The target is an FCD domain-containing protein from Saccharospirillum.

Target sequence: MKAERMSDQVARVVEKAITEGQYPVGSQLPPERELAVKLGVSRPTLRQALGTLAARGWLESRQGGGHRVCQHLGDGFSDPLLALLSTDKDYQYDILEYRNALEGMAAWYAALRATDADRHRLRACVAELERSHQAGNAAEQARADAEFHLAIAEASHNAVLLHNMKALFKVLASSIAESVFQIAGKGDTADRLLEQHQRLLEAIMSGDAVAAQQASQTHLGFVESCLNESHRQGRQRQRGLQAFKVMPG

Starting binder sequence: GKEELEAKLEYLMQRVKGLYIEIFDVMDKKMDVPPDSELGIKYQARYDALLKEIARLFREWMKTKRELEAL

Predicted complex (target, then binder):
């Protein structure tokens, strides 16, 4: 087992101080000299630790020395689409419409094309959703959710669908994380999501492509309605109603 | 105080958002290699580590949220 460098230990200490609120978002850290004394380490060691945190998006280096805590920790948007998702929630609904089309077709083809290996993986994904639901961990639930949908895309055996689903979830990563915090404490919502995932799995396992597509559309319609309720806007309600209107009866 | 707890909630949320970006990147890479390969094992280990950290930060967020609500 490799001994941990002192700078890595210092980085964890500073990270903990930030997470515990000792250095608020957007605040400037004490000068390096002062901070090194406070932490009981050399200035070169502290500088290396702060550089590591800056590279990981925790800190911004300032002209003239010093560091400021990033206002958008871990939010490394470089793609214009990703930037739009952070500033205008209406693009979240556009993306849900896109997901509905892609994931519906993925479910449809998964029902027709899943191999035994695919079925094993899909069952394992839903088992993980069940475990994370029992644990009450919304972050684990959201990760397991994404993994299940990607497994459906794999089971569709359409390489273009899979490629686009992977790209889509990378774009959605920040939005998915944000939804974790919106869902926290809403146990009824978590129960409904799990039931929907179980029904989607059953439809795929039965080989019923129409049922699988419908289960996918019902699930994403529910996700959209959860966002609409959260924002209490006519625009969200309008998109939820539109989604239900265009769903096949 | 209240301000300190609110700042901590924001930090934890932003940190989790950053880890989600990384975990989806690792998930994509995992899917492109055999799981029993050297790269597959490495990506799985990184995935598991990221998941553990996300879960830890989320639990801390929940605890902090409850403390704020108690005020």
């Amino acid at each position: 087992m490799k001994a941990e460098r002192m700078s890595d230990q210092v980085a964890r200490v500073v990270e903990k101080a930030i997470t515990e609120g000792q250095y608020p978002v957007g605040s400037q850290l004490p000068p390096e000299r002062e901070l090194a004394v406070k932490l009981g380490v050399s200035r070169p060691t502290l500088r290396q630790a702060l550089g590591t945190l800056a590279a990981r998006g925790w800190l911004e280096s300032r002209q003239g020395g010093g560091h400021r805590v990033c206002q958008h920790l871990g939010d490394g948007f470089s793609d214009p689409l990703l930037a739009l998702l952070s500033t205008d929630k209406d693009y979240q609904y556009d993306i849900l419409e896109y997901r509905n089309a892609l994931e519906g077709m993925a479910a449809w083809y998964a029902a027709l094309r899943a191999t035994d290996a695919d079925r094993h993986r899909l069952r394992a994904c839903v088992a993980e959703l069940e475990r994370s639901h029992q644990a009450g961990n919304a972050a684990e639930q959201a990760r397991a959710d994404a993994e299940f949908h990607l497994a459906i895309a794999e089971a569709s055996h359409n390489a273009v669908l899979l490629h686009n689903m992977k790209a889509l979830f990378k774009v959605l990563a920040s939005s998915i994380a944000e939804s974790v915090f919106q869902i926290a404490g809403k146990g009824d919502t978590a129960d409904r999501l799990l039931e929907q995932h179980q029904r989607l799995l059953e439809a795929i396992m039965s080989g019923d492509a129409v049922a699988a597509q419908q289960a996918s559309q019902t699930h994403l319609g529910f996700v959209e309605s959860c966002l609409n309720e959260s924002h209490r806007q006519g625009r969200q309600r309008q998109r939820g109603l539109q989604a239900f209107k265009v769903m096949p009866g | 105080g209240k301000e300190e707890l609110e700042a901590k909630l924001e930090y934890l949320m932003q940190r989790v958002k950053g880890l989600y970006i990384e975990i989806f990147d690792v998930m994509d890479k995992k899917m492109d290699v055999p799981p029993d390969s050297e790269l597959g094992i490495k990506y799985q280990a990184r995935y598991d580590a990221l998941l553990k950290e996300i879960a830890r930060l989320f639990r801390e967020w929940m605890k902090t949220k409850r403390e704020l609500e108690a005020l």

All structures and binding effects described here come from computation rather than measurement.

With Y11L in the first round, predicted binding holds steady. Neither Tyr11 nor its leucine replacement in the binder's first helix makes a lasting contact with the target, which may explain the indifference, although the binder shifts position. The starting design remains the parent, the sequence on which the next round builds.

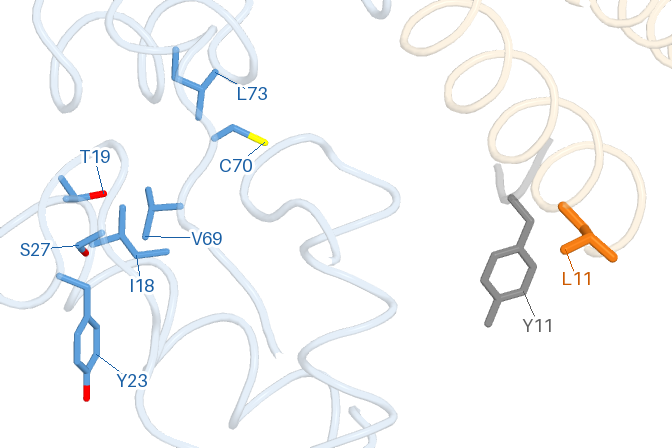
Y11L with target Ile18, Tyr23 and Leu73, showing the old side chain in gray, the new one in orange and target residues in blue. The close-ups each come from a single predicted structure, whose polar contacts are dashed; a bond that most other predictions lack is treated as absent in the text.

Combining M27F, Y47H and F58N within the binding region is predicted to strongly disfavor binding. In the parent, Met27 and Tyr47 engage target Arg143 and Glu147, while Phe58, on the second helix, covers a nonpolar patch including target Ala139, Val180 and Phe181. The variant cannot be placed reliably, so its contacts are unknown and no single substitution can be blamed. The parent is kept.

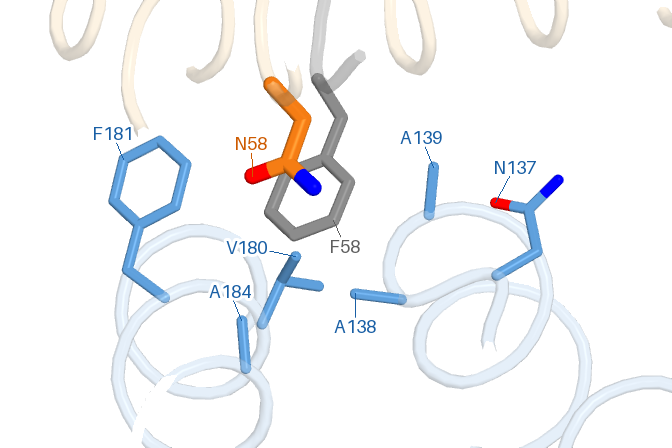
F58N with target Ala138, Ala139, Val180, Phe181 and Ala184.

The predicted affinity of the M13K variant, set against the parent, comes out ahead. Binder Met13 rests against target Phe181; lysine preserves that contact and adds a salt bridge to target Glu178. Its hydrocarbon stem and charged tip plausibly suit an aromatic ring beside an acid. Binder Ala55 and Phe58 also gain contacts with target Asn137. M13K is carried forward.

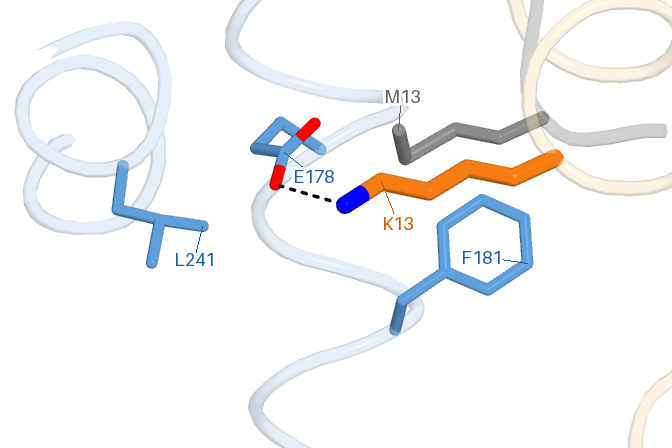
M13K with target Glu178 and Phe181.

Introducing I54R into the second helix leaves predicted affinity about the same. Ile54 only grazes target Ala139, whereas arginine lies against it, hydrogen bonds to its backbone and pairs with target Glu140. These gains may be offset by repulsion from target Arg143 and the loss of the contacts that binder Ala55 and Phe58 have just acquired. The parent stands.

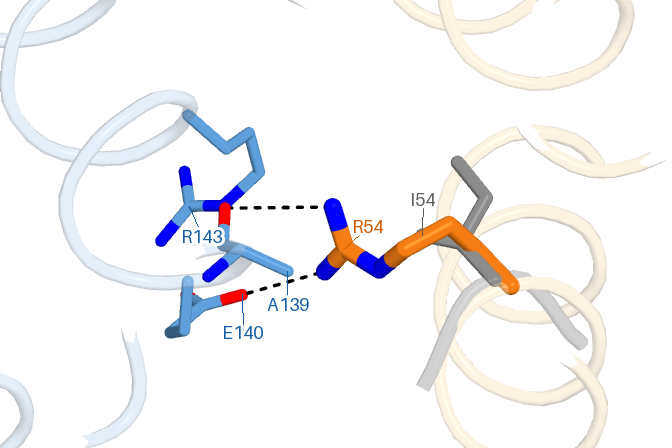
I54R with target Ala139, Glu140 and Arg143, the old binder overlaid on the new pose.

Provided D32F and L51I are present, the binder's hold is expected to loosen. Position 51 touches target Arg143 with either side chain, but position 32 trades a salt bridge to target Lys166 for packing against target Val25 and Gly74. Binder Asp28 loses its bridge to the same lysine. Lost charge pairing is a plausible cause, though neither substitution is tested alone. Both are dropped.

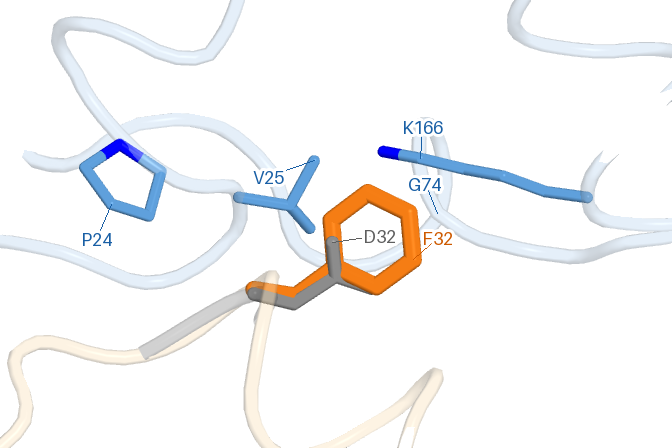
D32F with target Val25, Gly74 and Lys166, the old binder overlaid on the new pose.

If M27Y and F58L are made, binding is predicted to be far poorer. The parent's Met27 meets target Leu150, and its Phe58 spans the patch around target Val180. Tyrosine may be too bulky for the first site, or leucine too small for the second, but no dependable model of the complex emerges to distinguish these possibilities. The parent is retained.

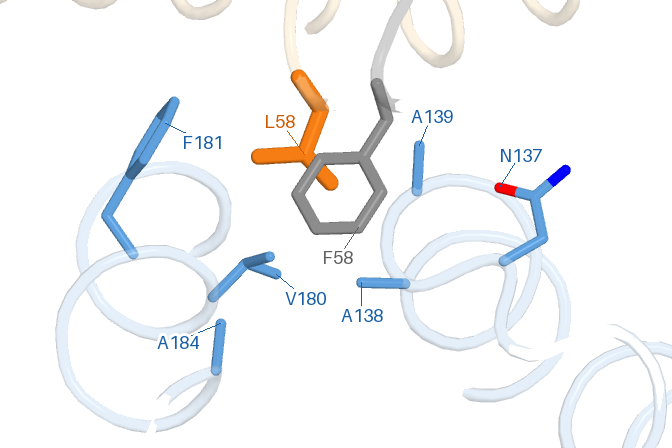
F58L with target Asn137, Ala139, Val180 and Phe181.

With I23F, modelled binding stays level. Binder Ile23 scarcely reaches target Arg143, and the larger ring settles against it. However, binder Tyr47 loses its hydrogen bond to that arginine, and binder Ala55 loses contact with target Asn137 and Glu140. The exchange appears even, and I23F is set aside.

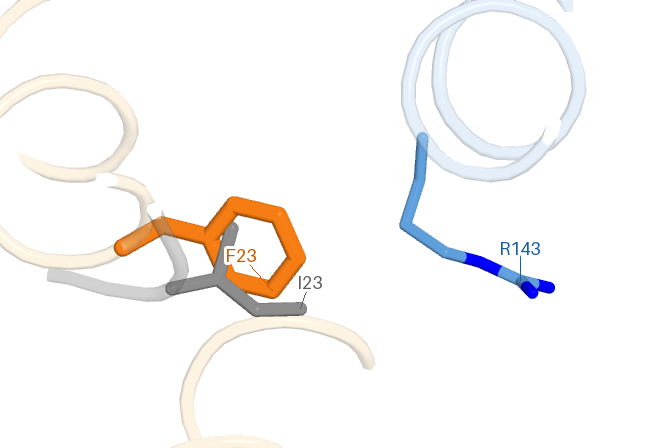
I23F with target Arg143.

Pairing F24I with D28I in the first helix is predicted to strongly favor binding. Phe24 contacts target Ala146, Phe169, Ala173 and Ile176, of which Ile24 keeps only Ala173. Ile28 gives up the aspartate's salt bridges to target Lys166 and Lys170 but still lies against both, presumably along their hydrocarbon stems.

These local changes do not by themselves explain so large a gain. The binder also repositions, bringing its Tyr20 onto target Ala173 and its Ile23 onto target Arg143, so a better overall fit may be responsible. The substitutions share the credit, and both enter the parent.

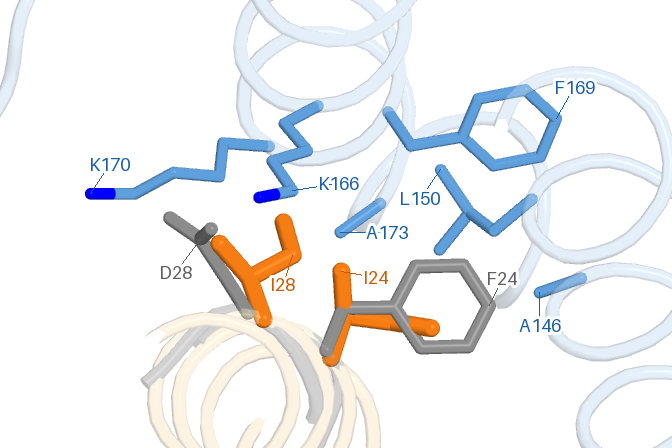
F24I and D28I with target Lys166, Phe169, Lys170 and Ala173, the old binder overlaid on the new pose.

The computed affinity of the A55T variant comes out even with the parent's. Binder Ala55 rests on target Glu140, while threonine hydrogen bonds to it as the binder shifts. Such a bond may do little more than replace bonds to water. Alanine stays.

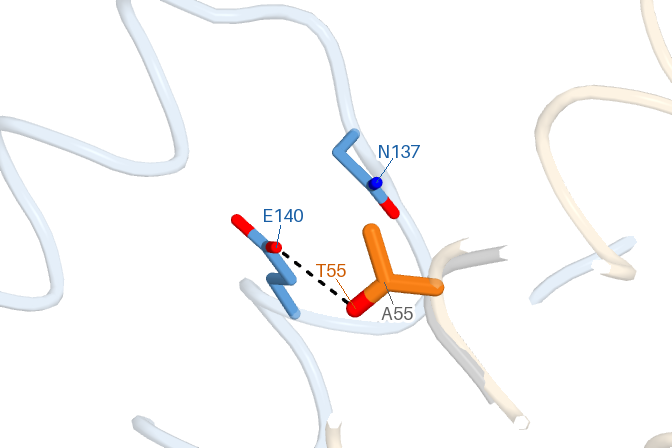
A55T with target Asn137 and Glu140.

Introducing Y20F, I23T and F58Y in one round leaves predicted affinity essentially unchanged. Phe20 lacks the hydroxyl that bonds Tyr20 to the backbone of target Ala142, and Thr23 largely withdraws from target Arg143. Tyr58 still covers target Ala139, Val180 and Phe181. Unless opposing effects cancel, that hydrogen bond seems dispensable and either aromatic ring serves at position 58. None of these substitutions is adopted.

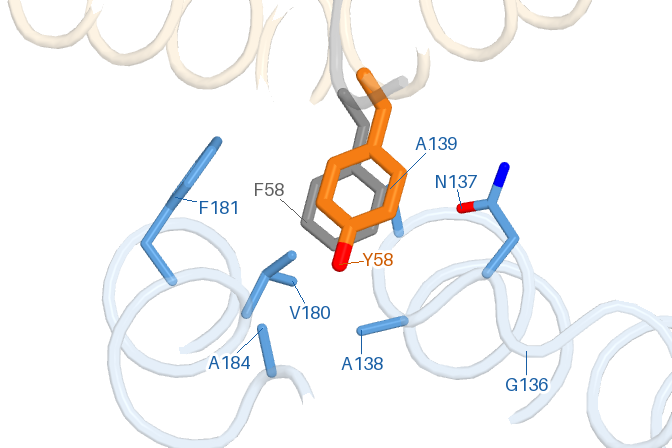
F58Y with target Asn137, Ala139, Val180 and Phe181.

Provided I54M is present, the binder's hold is expected to tighten. Where Ile54 merely brushes target Ala139, methionine packs against it. A longer, flexible side chain probably closes the gap without bringing a positive charge near target Arg143, as Arg54 does. Met54 joins the parent.

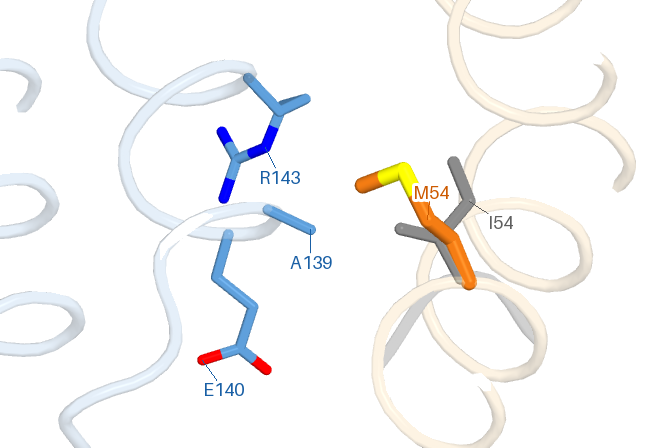
I54M with target Ala139, Glu140 and Arg143.

If I24M is made, binding is predicted to be comparable. Methionine keeps the isoleucine's contact with target Ala173 and exchanges target Lys170 for Ala146 and Phe169. Binder Met27 meanwhile leaves target Ala146, suggesting that packing is merely redistributed. The parent keeps Ile24.

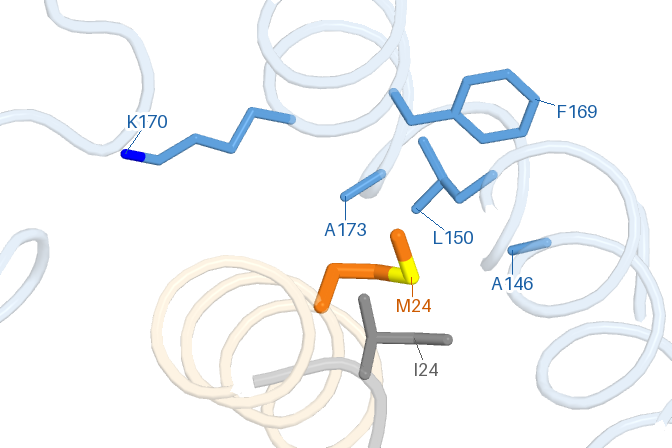
I24M with target Ala146, Phe169, Lys170 and Ala173.

With M54T, predicted binding weakens. Threonine, short and branched like the original isoleucine, hardly reaches target Ala139, against which Met54 sits. This supports the inference that reach matters at this position, and methionine is retained.

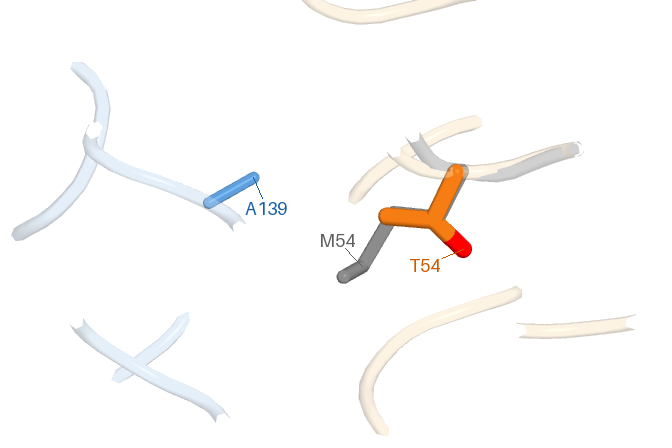
M54T with target Ala139, the old binder overlaid on the new pose.

Placing K17Y and I21K within the binding region is predicted to disfavor binding sharply. Tyr17 adds packing on target Phe181 but replaces the lysine's salt bridge to target Glu178 with a hydrogen bond. Lys21 hydrogen bonds to target Ser174 while abandoning the isoleucine's contact with target Ala173. The lost charge pair and nonpolar cover may outweigh the new contacts, though their effects cannot be separated. The parent stands.

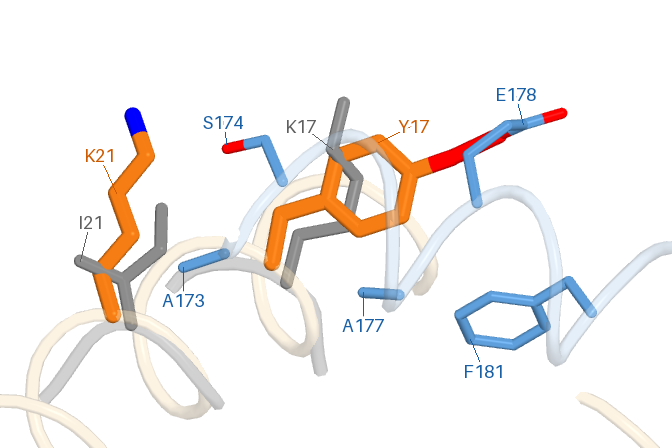
K17Y and I21K with target Ala173, Ser174, Glu178 and Phe181.

The predicted affinity of the variant carrying K13N, V16A and I21E comes out behind the parent's. Asn13 loses the lysine's bridge to target Glu178 and most of its contact with target Phe181, which binder position 16 still touches. Glu21 leaves target Ala173 and hydrogen bonds to target Ser174. Losing Lys13 is a reasonable suspect given its earlier benefit, but the binder also moves and no substitution is isolated. All are discarded.

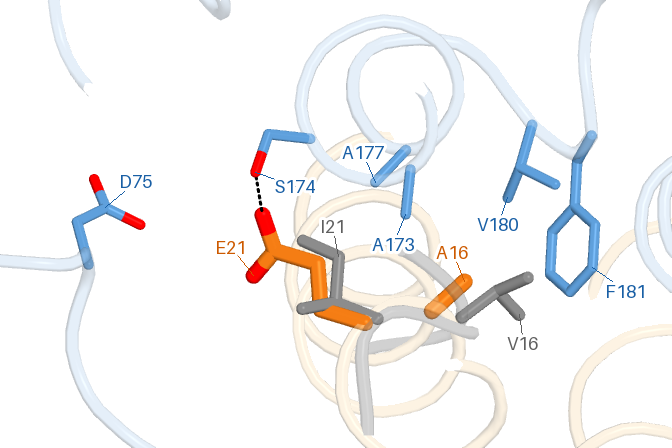
I21E and V16A with target Ser174, Ala177 and Phe181, the old binder overlaid on the new pose.

Introducing V16T, Y20I and L51D increases predicted affinity. Thr16 sits against target Phe181 as valine does. Ile20 gives up the tyrosine's backbone hydrogen bond and wider contacts for a compact fit on target Ala177 and Val180. Asp51 turns the leucine's packing on target Arg143 into a salt bridge, despite the like charge of target Glu140 nearby.

Elsewhere, binder Lys17, Ile24 and Met27 gain contacts with target Phe181, Ile176 and Leu150, respectively. Closer seating of the first helix and the new charge pair may both contribute. All three substitutions are carried forward.

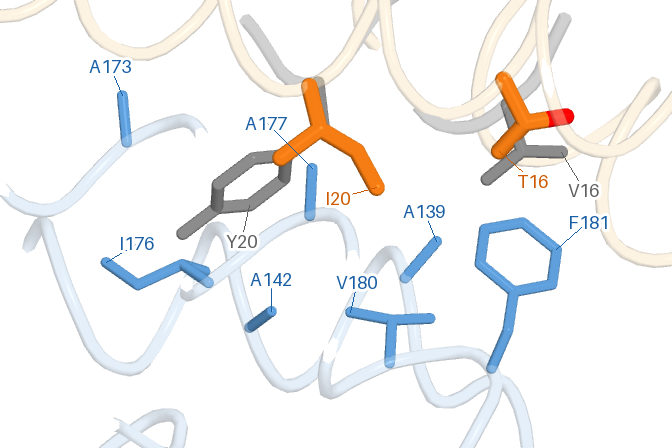
Y20I and V16T with target Ala142, Ala177, Val180 and Phe181.

Provided I21R is present, the binder's grip is expected to stay much the same. Arginine keeps the isoleucine's contacts with target Ala173 and Ser174, loses target Ala177 and hydrogen bonds to the backbone of target Leu73. Positive charge thus seems tolerable here, making it an unlikely sole cause of the loss with K17Y and I21K. Ile21 remains.

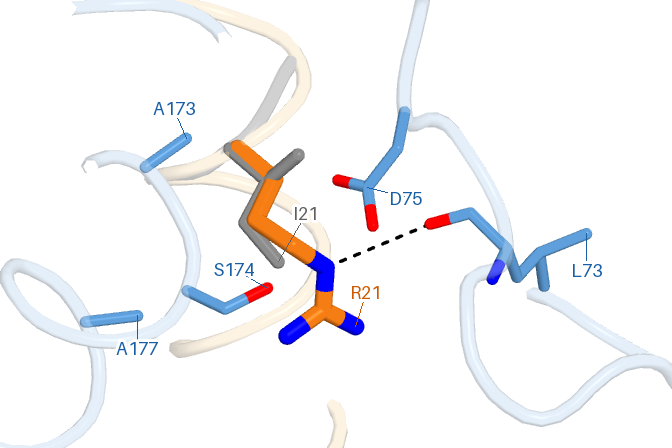
I21R with target Leu73, Ala173 and Ser174, the old binder overlaid on the new pose.

If R59K is made, binding is predicted to be similar. Both side chains only skim target Asn137, so this conservative substitution probably has little to disturb. The parent is unchanged.

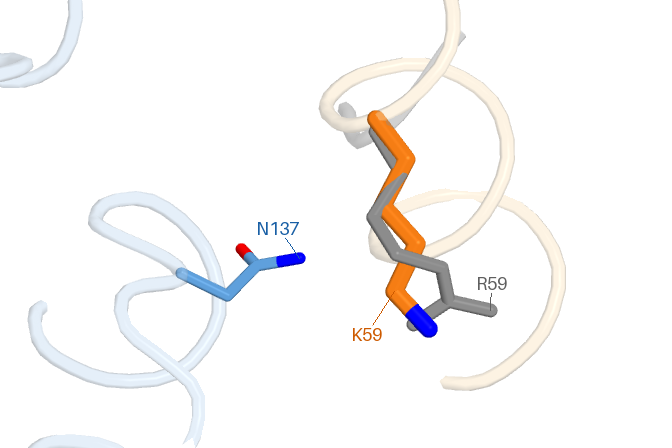
R59K with target Asn137.

The best design overall carries M13K, V16T, Y20I, F24I, D28I, L51D and I54M, and is predicted to bind far better than the start.

Final binder sequence: GKEELEAKLEYLKQRTKGLIIEIIDVMIKKMDVPPDSELGIKYQARYDALDKEMARLFREWMKTKRELEAL

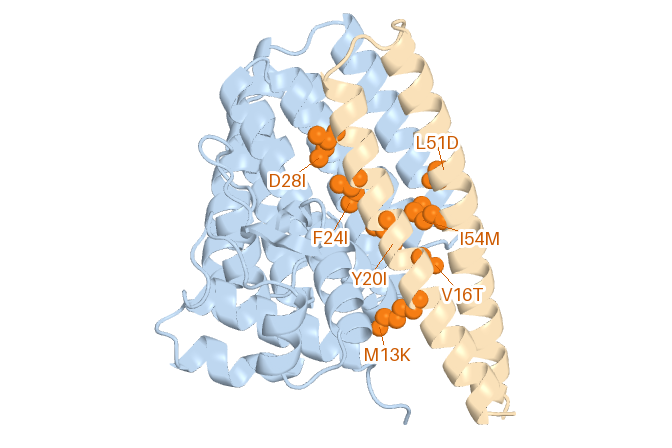
The whole final complex, with the target in pale blue, the binder in pale orange and side chains that differ from the start as orange spheres.

Against this target, the predictions favor a nonpolar face bordered by complementary charges. On the binder's first helix, isoleucines at 20, 21 and 24 follow the target surface from Ala173 to Val180, and Ile28 lies against target Lys166, Phe169 and Lys170. Methionine at 24 or arginine at 21 does about as well. Binder Met27 and Met31 cover target Leu150. On the second helix, the favored choices are a long, uncharged side chain at 54 to reach target Ala139 and an aromatic ring at 58 over target Val180 and Phe181, beside binder Trp61.

Around this face, the predictions favor binder lysines at 13 and 17 for target Glu178, aspartate at 32 for target Lys166, and aspartate at 51 with tyrosine at 47 for target Arg143 and Glu147. Only the gains from Lys13 and Met54 are isolated by single substitutions; the other preferences rest on combined changes or modelled contacts. The predictions argue against shortening position 54, removing the charges at 13, 17 or 32, or combining an aromatic residue at 27 with a smaller, nonaromatic one at 58. They also give little reward for an added hydrogen bond alone.